# Nanobody replacements against a bacterial terminase

The target is a bacterial terminase, possibly a single domain of it: MSLADEVKELTGGRSVSAFDRVAVETVAALSYRLKEARLVLEEEGCVVDGRPHPATEVEARCSAELRGWVRSRPDLFGEQKSSGPSGLRKFEPKIV

The starting nanobody, numbered sequentially along its chain: EVQLVESGGGLVQAGGSLRLSCVASGITVRTSFLAWYRQPPGNERDWVATIDGSVLEYADSVKGRFTVSRDNAKNTLYLQMNSLEPEDTATYYCWDALNNIWGQGTLVTVSS

The two are predicted to dock like this:
């Protein structure tokens, strides 16, 4: 899955401000790197020849940064609030 | 295919407790980056808690009342909610950040 695909999935295809677009691209990159690091560690183990696997540093940095974004910018993930007063009918919450 | 299924929601009186479950398939909860969010009726989705490896983080509004845990053998994430308040009324979702997959949600209604 490409970075562009991950950005689209994170925003649900919504249009976002230029500043928020940079933030979403950052989050998508962190998520991508974290996922890849964890898959490698699952396959190869976190210790190789008595030393930490190089992917452990990637995992540690990416996980900490992603937690910060999740905590500080929960609005970037999933559905956004309705922007208009003109809804004929409230949508039902959708999952996925 | 990754799926998350929440359960355990319902109607409870203020001061009561509920435990929500999120059963995962297609991922391993032990190594995933998982979070609970909630969406109060007519409001924005709010972050509730994160479990990422051994790190647990909570929103200030739920600290001391809610506890996240997981059972790796059952591949299940839990949210224990104590001392519930009417303001906790919301649909609760679990979310897998690495795959950007949401569960269907489970409704919690706290009556006064």
């Amino acid at each position: 899955m490409s970075l562009a695909d991950e950005v689209k999935e994170l925003t649900g295809g919504r249009s976002v401000s230029a500043f928020d677009r940079v933030a979403v691209e950052t989050v998508a990159a962190l998520s991508y790197r974290l996922k890849e690091a964890r898959l490698v560690l699952e396959e190869e183990g976190c210790v190789v020849d008595g030393r930490p696997h190089p992917a452990t540093e990637v995992e540690a940095r990416c996980s900490a940064e992603l937690r910060g974004w999740v905590r500080s910018r929960p609005d970037l993930f999933g559905e956004q609030k309705s922007s208009g007063p003109s809804g004929l009918r409230k949508f039902e919450p959708k999952i996925v | 295919e990754v799926q998350l299924v929440e359960s355990g929601g319902g109607l409870v009186q203020a001061g009561g407790s509920l435990r929500l479950s999120c059963v995962a398939s297609g991922i391993t909860v032990r190594t995933s980056f998982l979070a609970w969010y909630r969406q109060p009726p007519g409001n924005e989705r709010d972050w509730v808690a994160t479990i990422d490896g051994s790190v647990l983080e909570y929103a200030d509004s739920v600290k001391g009342r809610f506890t996240v845990s997981r059972d790796n053998a059952k591949n299940t994430l839990y949210l224990q909610m104590n001392s519930l308040e009417p303001e906790d009324t919301a649909t609760y979702y679990c979310w897998d950040a690495l795959n950007n997959i949401w569960g269907q949600g489970t409704l919690v209604t706290v009556s006064s």

All structures and binding effects described here come from prediction, not measurement.

## Round 1: asparagine 99 to aspartate

Note on this CDR3 replacement: predicted binding stays about level. The hydrogen bond to target Lys35 becomes a salt bridge, while binder Thr31 loses its backbone hydrogen bond to target Arg38. These changes may offset each other, and the starting design remains the incumbent.

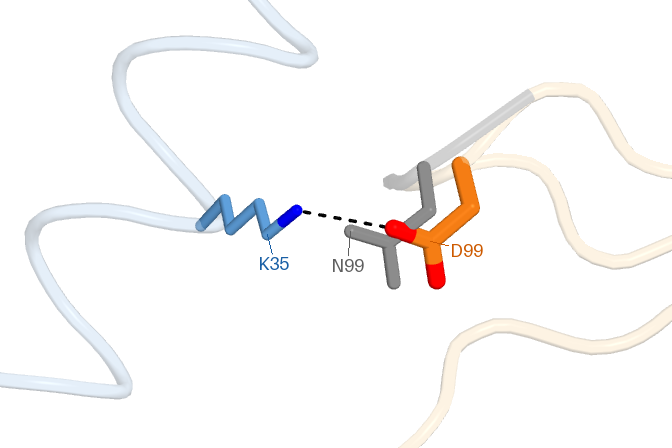
Asparagine 99 to aspartate near target Lys35, with the old side chain gray, the new one orange and the target blue. Only one of the repeated predictions is pictured each time, with dashes for its possible hydrogen bonds; the text goes by what most predictions agree on, which may be fewer bonds.

## Round 2: aspartate 52 to leucine

Our model estimates that this replacement greatly diminishes binding. In CDR2, Asp52 forms salt bridges with target Arg38 and Arg67; with leucine, the complex cannot be placed reliably. A hydrocarbon side chain probably leaves those positive charges without a partner. Asp52 stays.

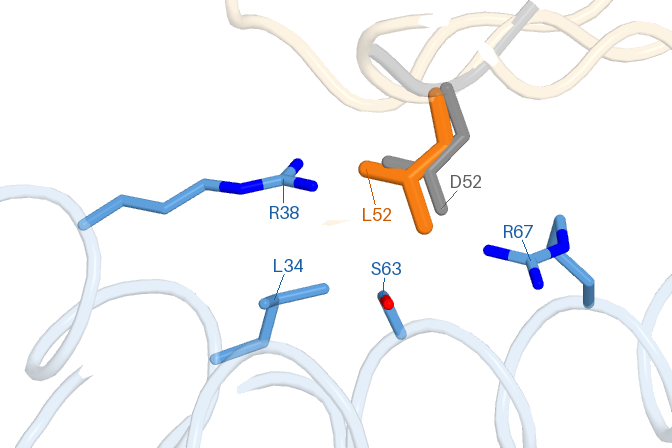
Aspartate 52 to leucine, overlaid on the earlier pose near target Arg38 and Arg67.

## Round 3: tryptophan 95 to proline

As a variant of the incumbent, the proline design is a stronger predicted binder. Trp95, in CDR3, lies against target Val70 and Phe77, whereas proline makes no lasting contact.

The nanobody repositions. Its Tyr37 gains a hydrogen bond to the target backbone at Val70, and its Arg45 does so at Pro74 and Phe77. Binder Thr31 loses its bond to target Arg38, and Asp52 releases target Arg67. The benefit may come from the new seating of the framework. Pro95 is carried forward.

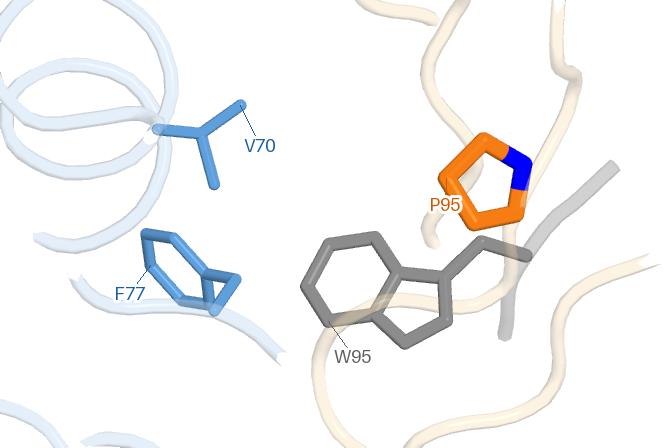
Tryptophan 95 to proline near target Val70 and Phe77.

## Round 4: threonine 50 to isoleucine and alanine 97 to leucine

In this double variant, the modelled bond with the target is stronger than in the incumbent. In CDR2, Thr50 touches target Arg67, and isoleucine also reaches Val70. In CDR3, Ala97 touches target Phe77, and leucine likewise adds Val70.

The nanobody settles differently again: its Tyr37 moves its hydrogen bond to the backbone of target Pro74, replacing Arg45 there, and its Trp47 rests against that proline. Binder Asp52 regains contact with target Arg67 but loses a bond to Ser63. Fuller hydrophobic cover of target Val70 plausibly helps, though neither replacement can be credited alone. Both enter the incumbent.

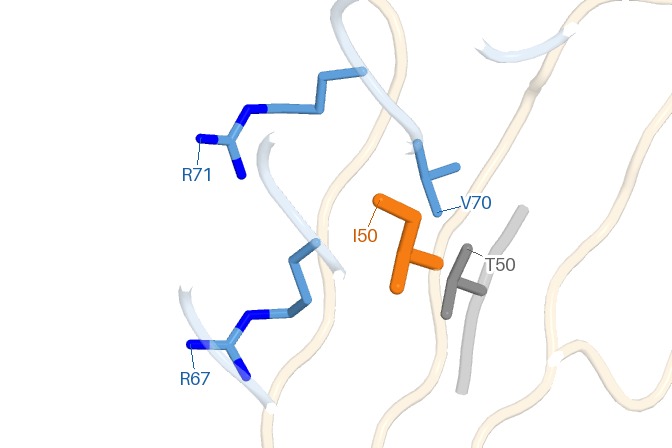
Threonine 50 to isoleucine near target Arg67, Val70 and Arg71.

## Round 5: leucine 98 to methionine

On the matter of methionine here, predicted binding is essentially unaffected. Leu98, in CDR3, lies against target Ser31, Leu34 and Lys35. The more flexible methionine keeps Ser31, turns toward Leu66 and Phe77, and makes a backbone hydrogen bond to Lys35.

Binder Asp52 trades its salt bridge with target Arg67 for a hydrogen bond to Ser63. The contacts seem rearranged without net benefit, and Leu98 stays.

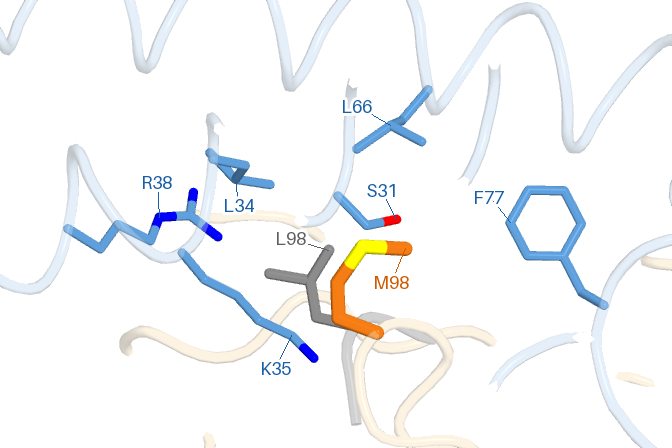
Leucine 98 to methionine among target Ser31, Leu34, Lys35, Leu66 and Phe77.

## Round 6: aspartate 52 to histidine

Predicted binding after this replacement is much weaker. No dependable arrangement of the complex emerges. Histidine can form hydrogen bonds, but it is bulkier and lacks the negative charge that suits target Arg38 and Arg67. The incumbent stands.

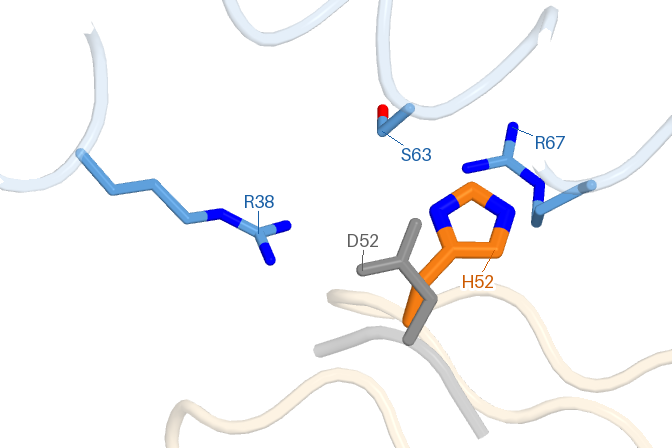
Aspartate 52 to histidine, overlaid on the earlier pose near target Arg38, Ser63 and Arg67.

## Round 7: leucine 98 to isoleucine

Note on isoleucine at this position: computed binding holds roughly steady. It preserves the contacts with target Ser31, Leu34 and Lys35 and adds a backbone hydrogen bond to Lys35. The site appears to accept medium-sized hydrophobic side chains of differing shape. Leu98 is retained.

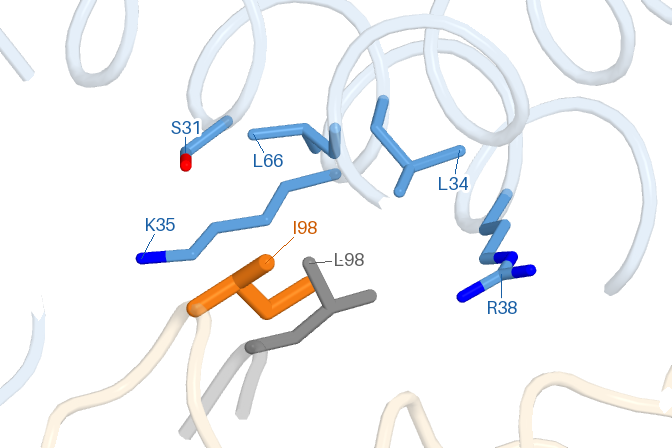
Leucine 98 to isoleucine near target Ser31, Leu34 and Lys35.

## Round 8: isoleucine 50 to tryptophan

Our model estimates that tryptophan here sharply reduces binding. Ile50 fits against target Arg67 and Val70, while the variant has no convincing binding position. The large indole ring probably crowds this part of the target helix. Ile50 stays.

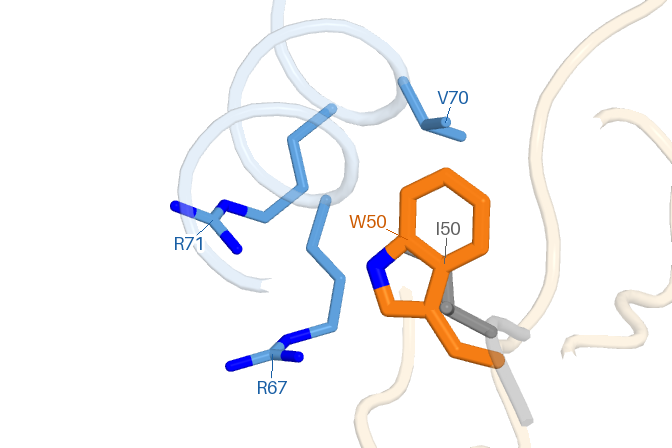
Isoleucine 50 to tryptophan, overlaid on the earlier pose near target Arg67, Val70 and Arg71.

## Round 9: phenylalanine 33 to asparagine

Relative to the incumbent, this variant is predicted to be a far weaker binder. Phe33, in CDR1, covers target Leu66, Arg67 and Val70; with asparagine, the placement becomes uncertain. A small polar amide likely cannot supply the ring's broad nonpolar surface. Phe33 is kept.

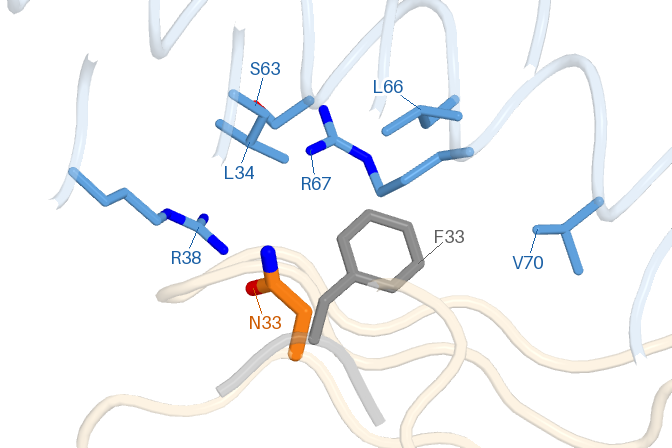
Phenylalanine 33 to asparagine, overlaid on the earlier pose near target Leu66, Arg67 and Val70.

## Round 10: aspartate 52 to serine

In the serine variant, the predicted bond with the target is far weaker than in the incumbent. The model finds no trustworthy complex. Serine is small and polar but cannot form salt bridges with target Arg38 and Arg67, suggesting that excess bulk alone does not explain the earlier losses here. Asp52 remains.

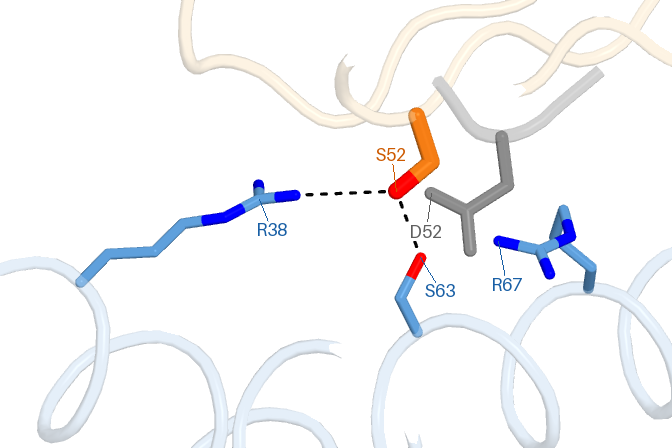
Aspartate 52 to serine near target Arg38, Ser63 and Arg67.

## Round 11: leucine 97 to methionine and leucine 98 to tryptophan

With this pair, predicted binding suffers badly. Leu97 contacts target Val70 and Phe77, and Leu98 contacts Ser31, Leu34 and Lys35, but the variant yields no reliable structure for comparison. Tryptophan may be too large, or methionine may fit poorly; their effects cannot be separated. Both leucines stay.

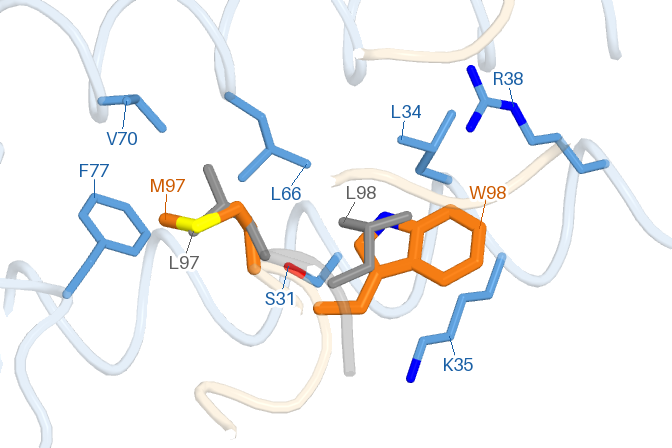
Leucine 97 to methionine and leucine 98 to tryptophan near target Leu34, Lys35, Val70 and Phe77.

## Round 12: aspartate 52 to threonine

Binding after this replacement is expected to be much weaker. Again the nanobody has no well-defined position. Threonine is close to aspartate in size, so the missing charge beside target Arg38 and Arg67 is the likeliest cause. The incumbent is unchanged.

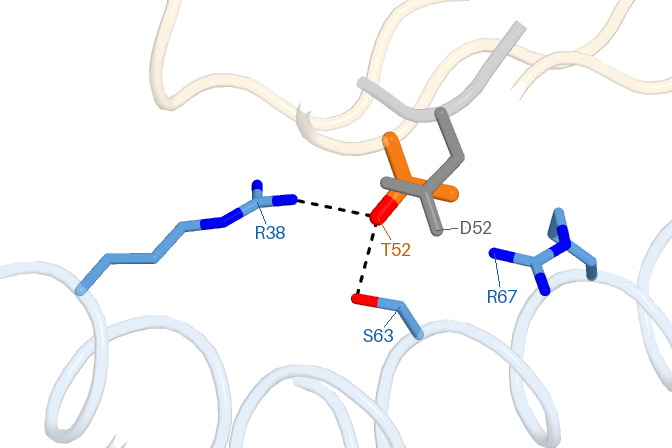
Aspartate 52 to threonine near target Arg38, Ser63 and Arg67.

## Round 13: phenylalanine 33 to tryptophan

Note on the larger ring: predicted binding goes down. Tryptophan keeps the contacts with target Leu66, Arg67 and Val70 and adds a hydrogen bond to Ser63. Binder Asp52 and Asn99 also gain hydrogen bonds, to target Ser63 and Lys35 respectively.

However, close packing is lost between binder Asp52 and target Arg67, binder Glu57 and target Arg71, and binder Leu98 and target Lys35. The extra bulk may loosen the surrounding fit. Phe33 stays.

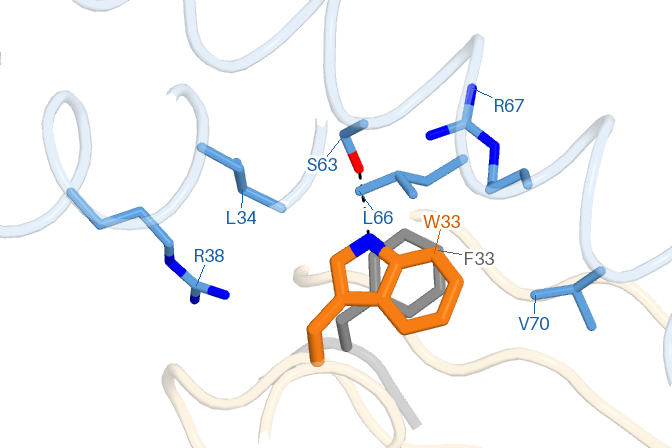
Phenylalanine 33 to tryptophan near target Ser63, Leu66, Arg67 and Val70.

## Round 14: isoleucine 50 to leucine and asparagine 99 to arginine

Our model estimates that this pair severely diminishes binding. Ile50 rests against target Arg67 and Val70, and Asn99 only grazes target Lys35; the variant cannot be positioned with confidence. Leucine's different branching could spoil the fit, or arginine could repel that lysine. Neither cause is isolated, and neither replacement is kept.

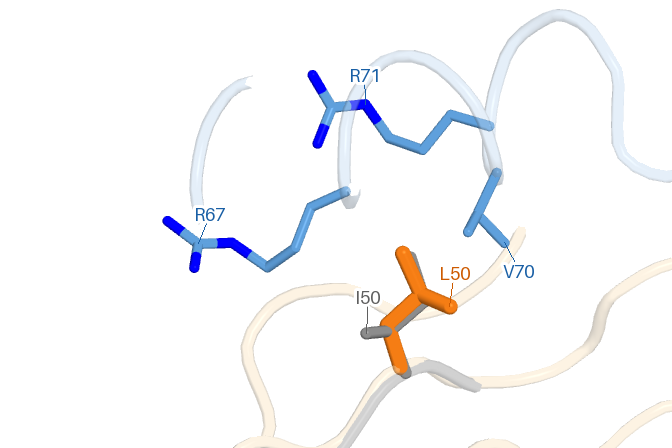
Isoleucine 50 to leucine, overlaid on the earlier pose near target Arg67, Val70 and Arg71.

## Round 15: proline 95 to tryptophan

As a variant of the incumbent, this reversion is a stronger predicted binder. Where proline has no stable contact, tryptophan again meets target Val70 and Phe77. The nanobody adjusts its position: its Leu97 leaves those residues for target Leu66, and its Arg45 gains packing and a backbone hydrogen bond with target Gln80.

This reverses the preference of round 3, so position 95 appears to depend on its surroundings. With Ile50 and Leu97 present, tryptophan may allow fuller coverage of the hydrophobic patch. Trp95 joins the incumbent.

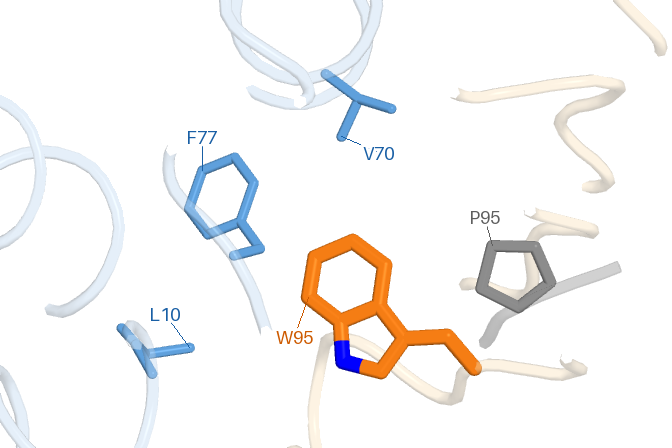
Proline 95 to tryptophan near target Leu10, Val70 and Phe77.

## Round 16: isoleucine 50 to glutamate and valine 55 to arginine

In this CDR2 variant, the computed bond with the target is far weaker than in the incumbent. Both original side chains touch target Arg67, and Ile50 also touches Val70. No credible complex emerges after the change. Glutamate may be unsuitable beside the nonpolar valine, or the new arginine may repel target Arg67; either could be responsible. The incumbent stands.

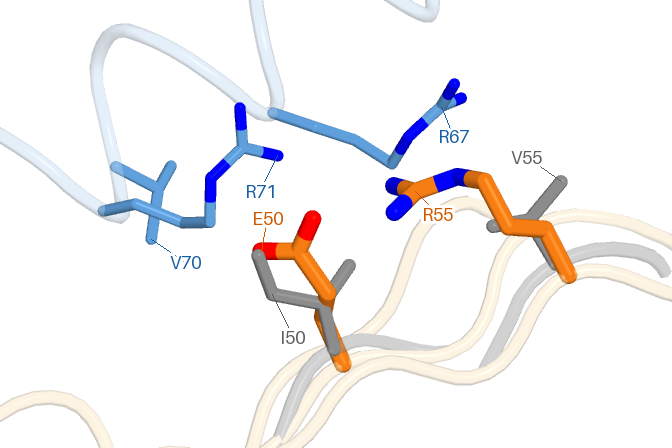
Isoleucine 50 to glutamate and valine 55 to arginine, overlaid on the earlier pose near target Arg67, Val70 and Arg71.

## The resulting design

The best design comes from round 15 and differs from the start only by threonine 50 to isoleucine and alanine 97 to leucine. Its interface is confidently modelled, and its predicted binding is far stronger than the starting nanobody's.

Its sequence: EVQLVESGGGLVQAGGSLRLSCVASGITVRTSFLAWYRQPPGNERDWVAIIDGSVLEYADSVKGRFTVSRDNAKNTLYLQMNSLEPEDTATYYCWDLLNNIWGQGTLVTVSS

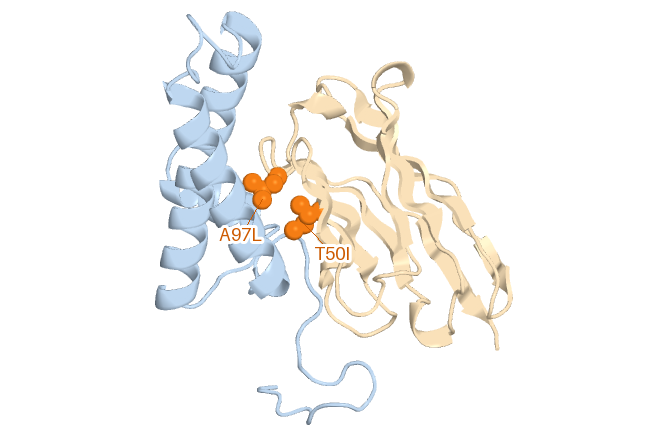
The whole final complex, with the target pale blue, the binder pale orange and side chains differing from the start as orange spheres.

## What the predictions favor

This target favors close hydrophobic coverage of its Leu66, Val70 and Phe77, supplied by binder Phe33, Ile50, Trp95 and Leu97. The preference for Trp95 over proline is seen with Ile50 and Leu97 in place. Binder position 98 accepts leucine, isoleucine or methionine, and position 99 accepts asparagine or aspartate.

Beside that patch, the predictions favor a negative charge at binder position 52, facing target Arg38 and Arg67. Further contacts, untested by replacement, join binder Glu57 to target Arg67 and Arg71, binder Arg30 to target Glu42, and framework Tyr37, Arg45, Trp47 and Trp102 to the target stretch from Val70 to Gln80.

The predictions argue against neutralizing Asp52, making position 33 small and polar, or putting tryptophan at 33 or 50. Arginine at 55 or 99, leucine or glutamate at 50, methionine at 97 and tryptophan at 98 warrant caution, although each fares poorly only as part of a pair and is untested alone.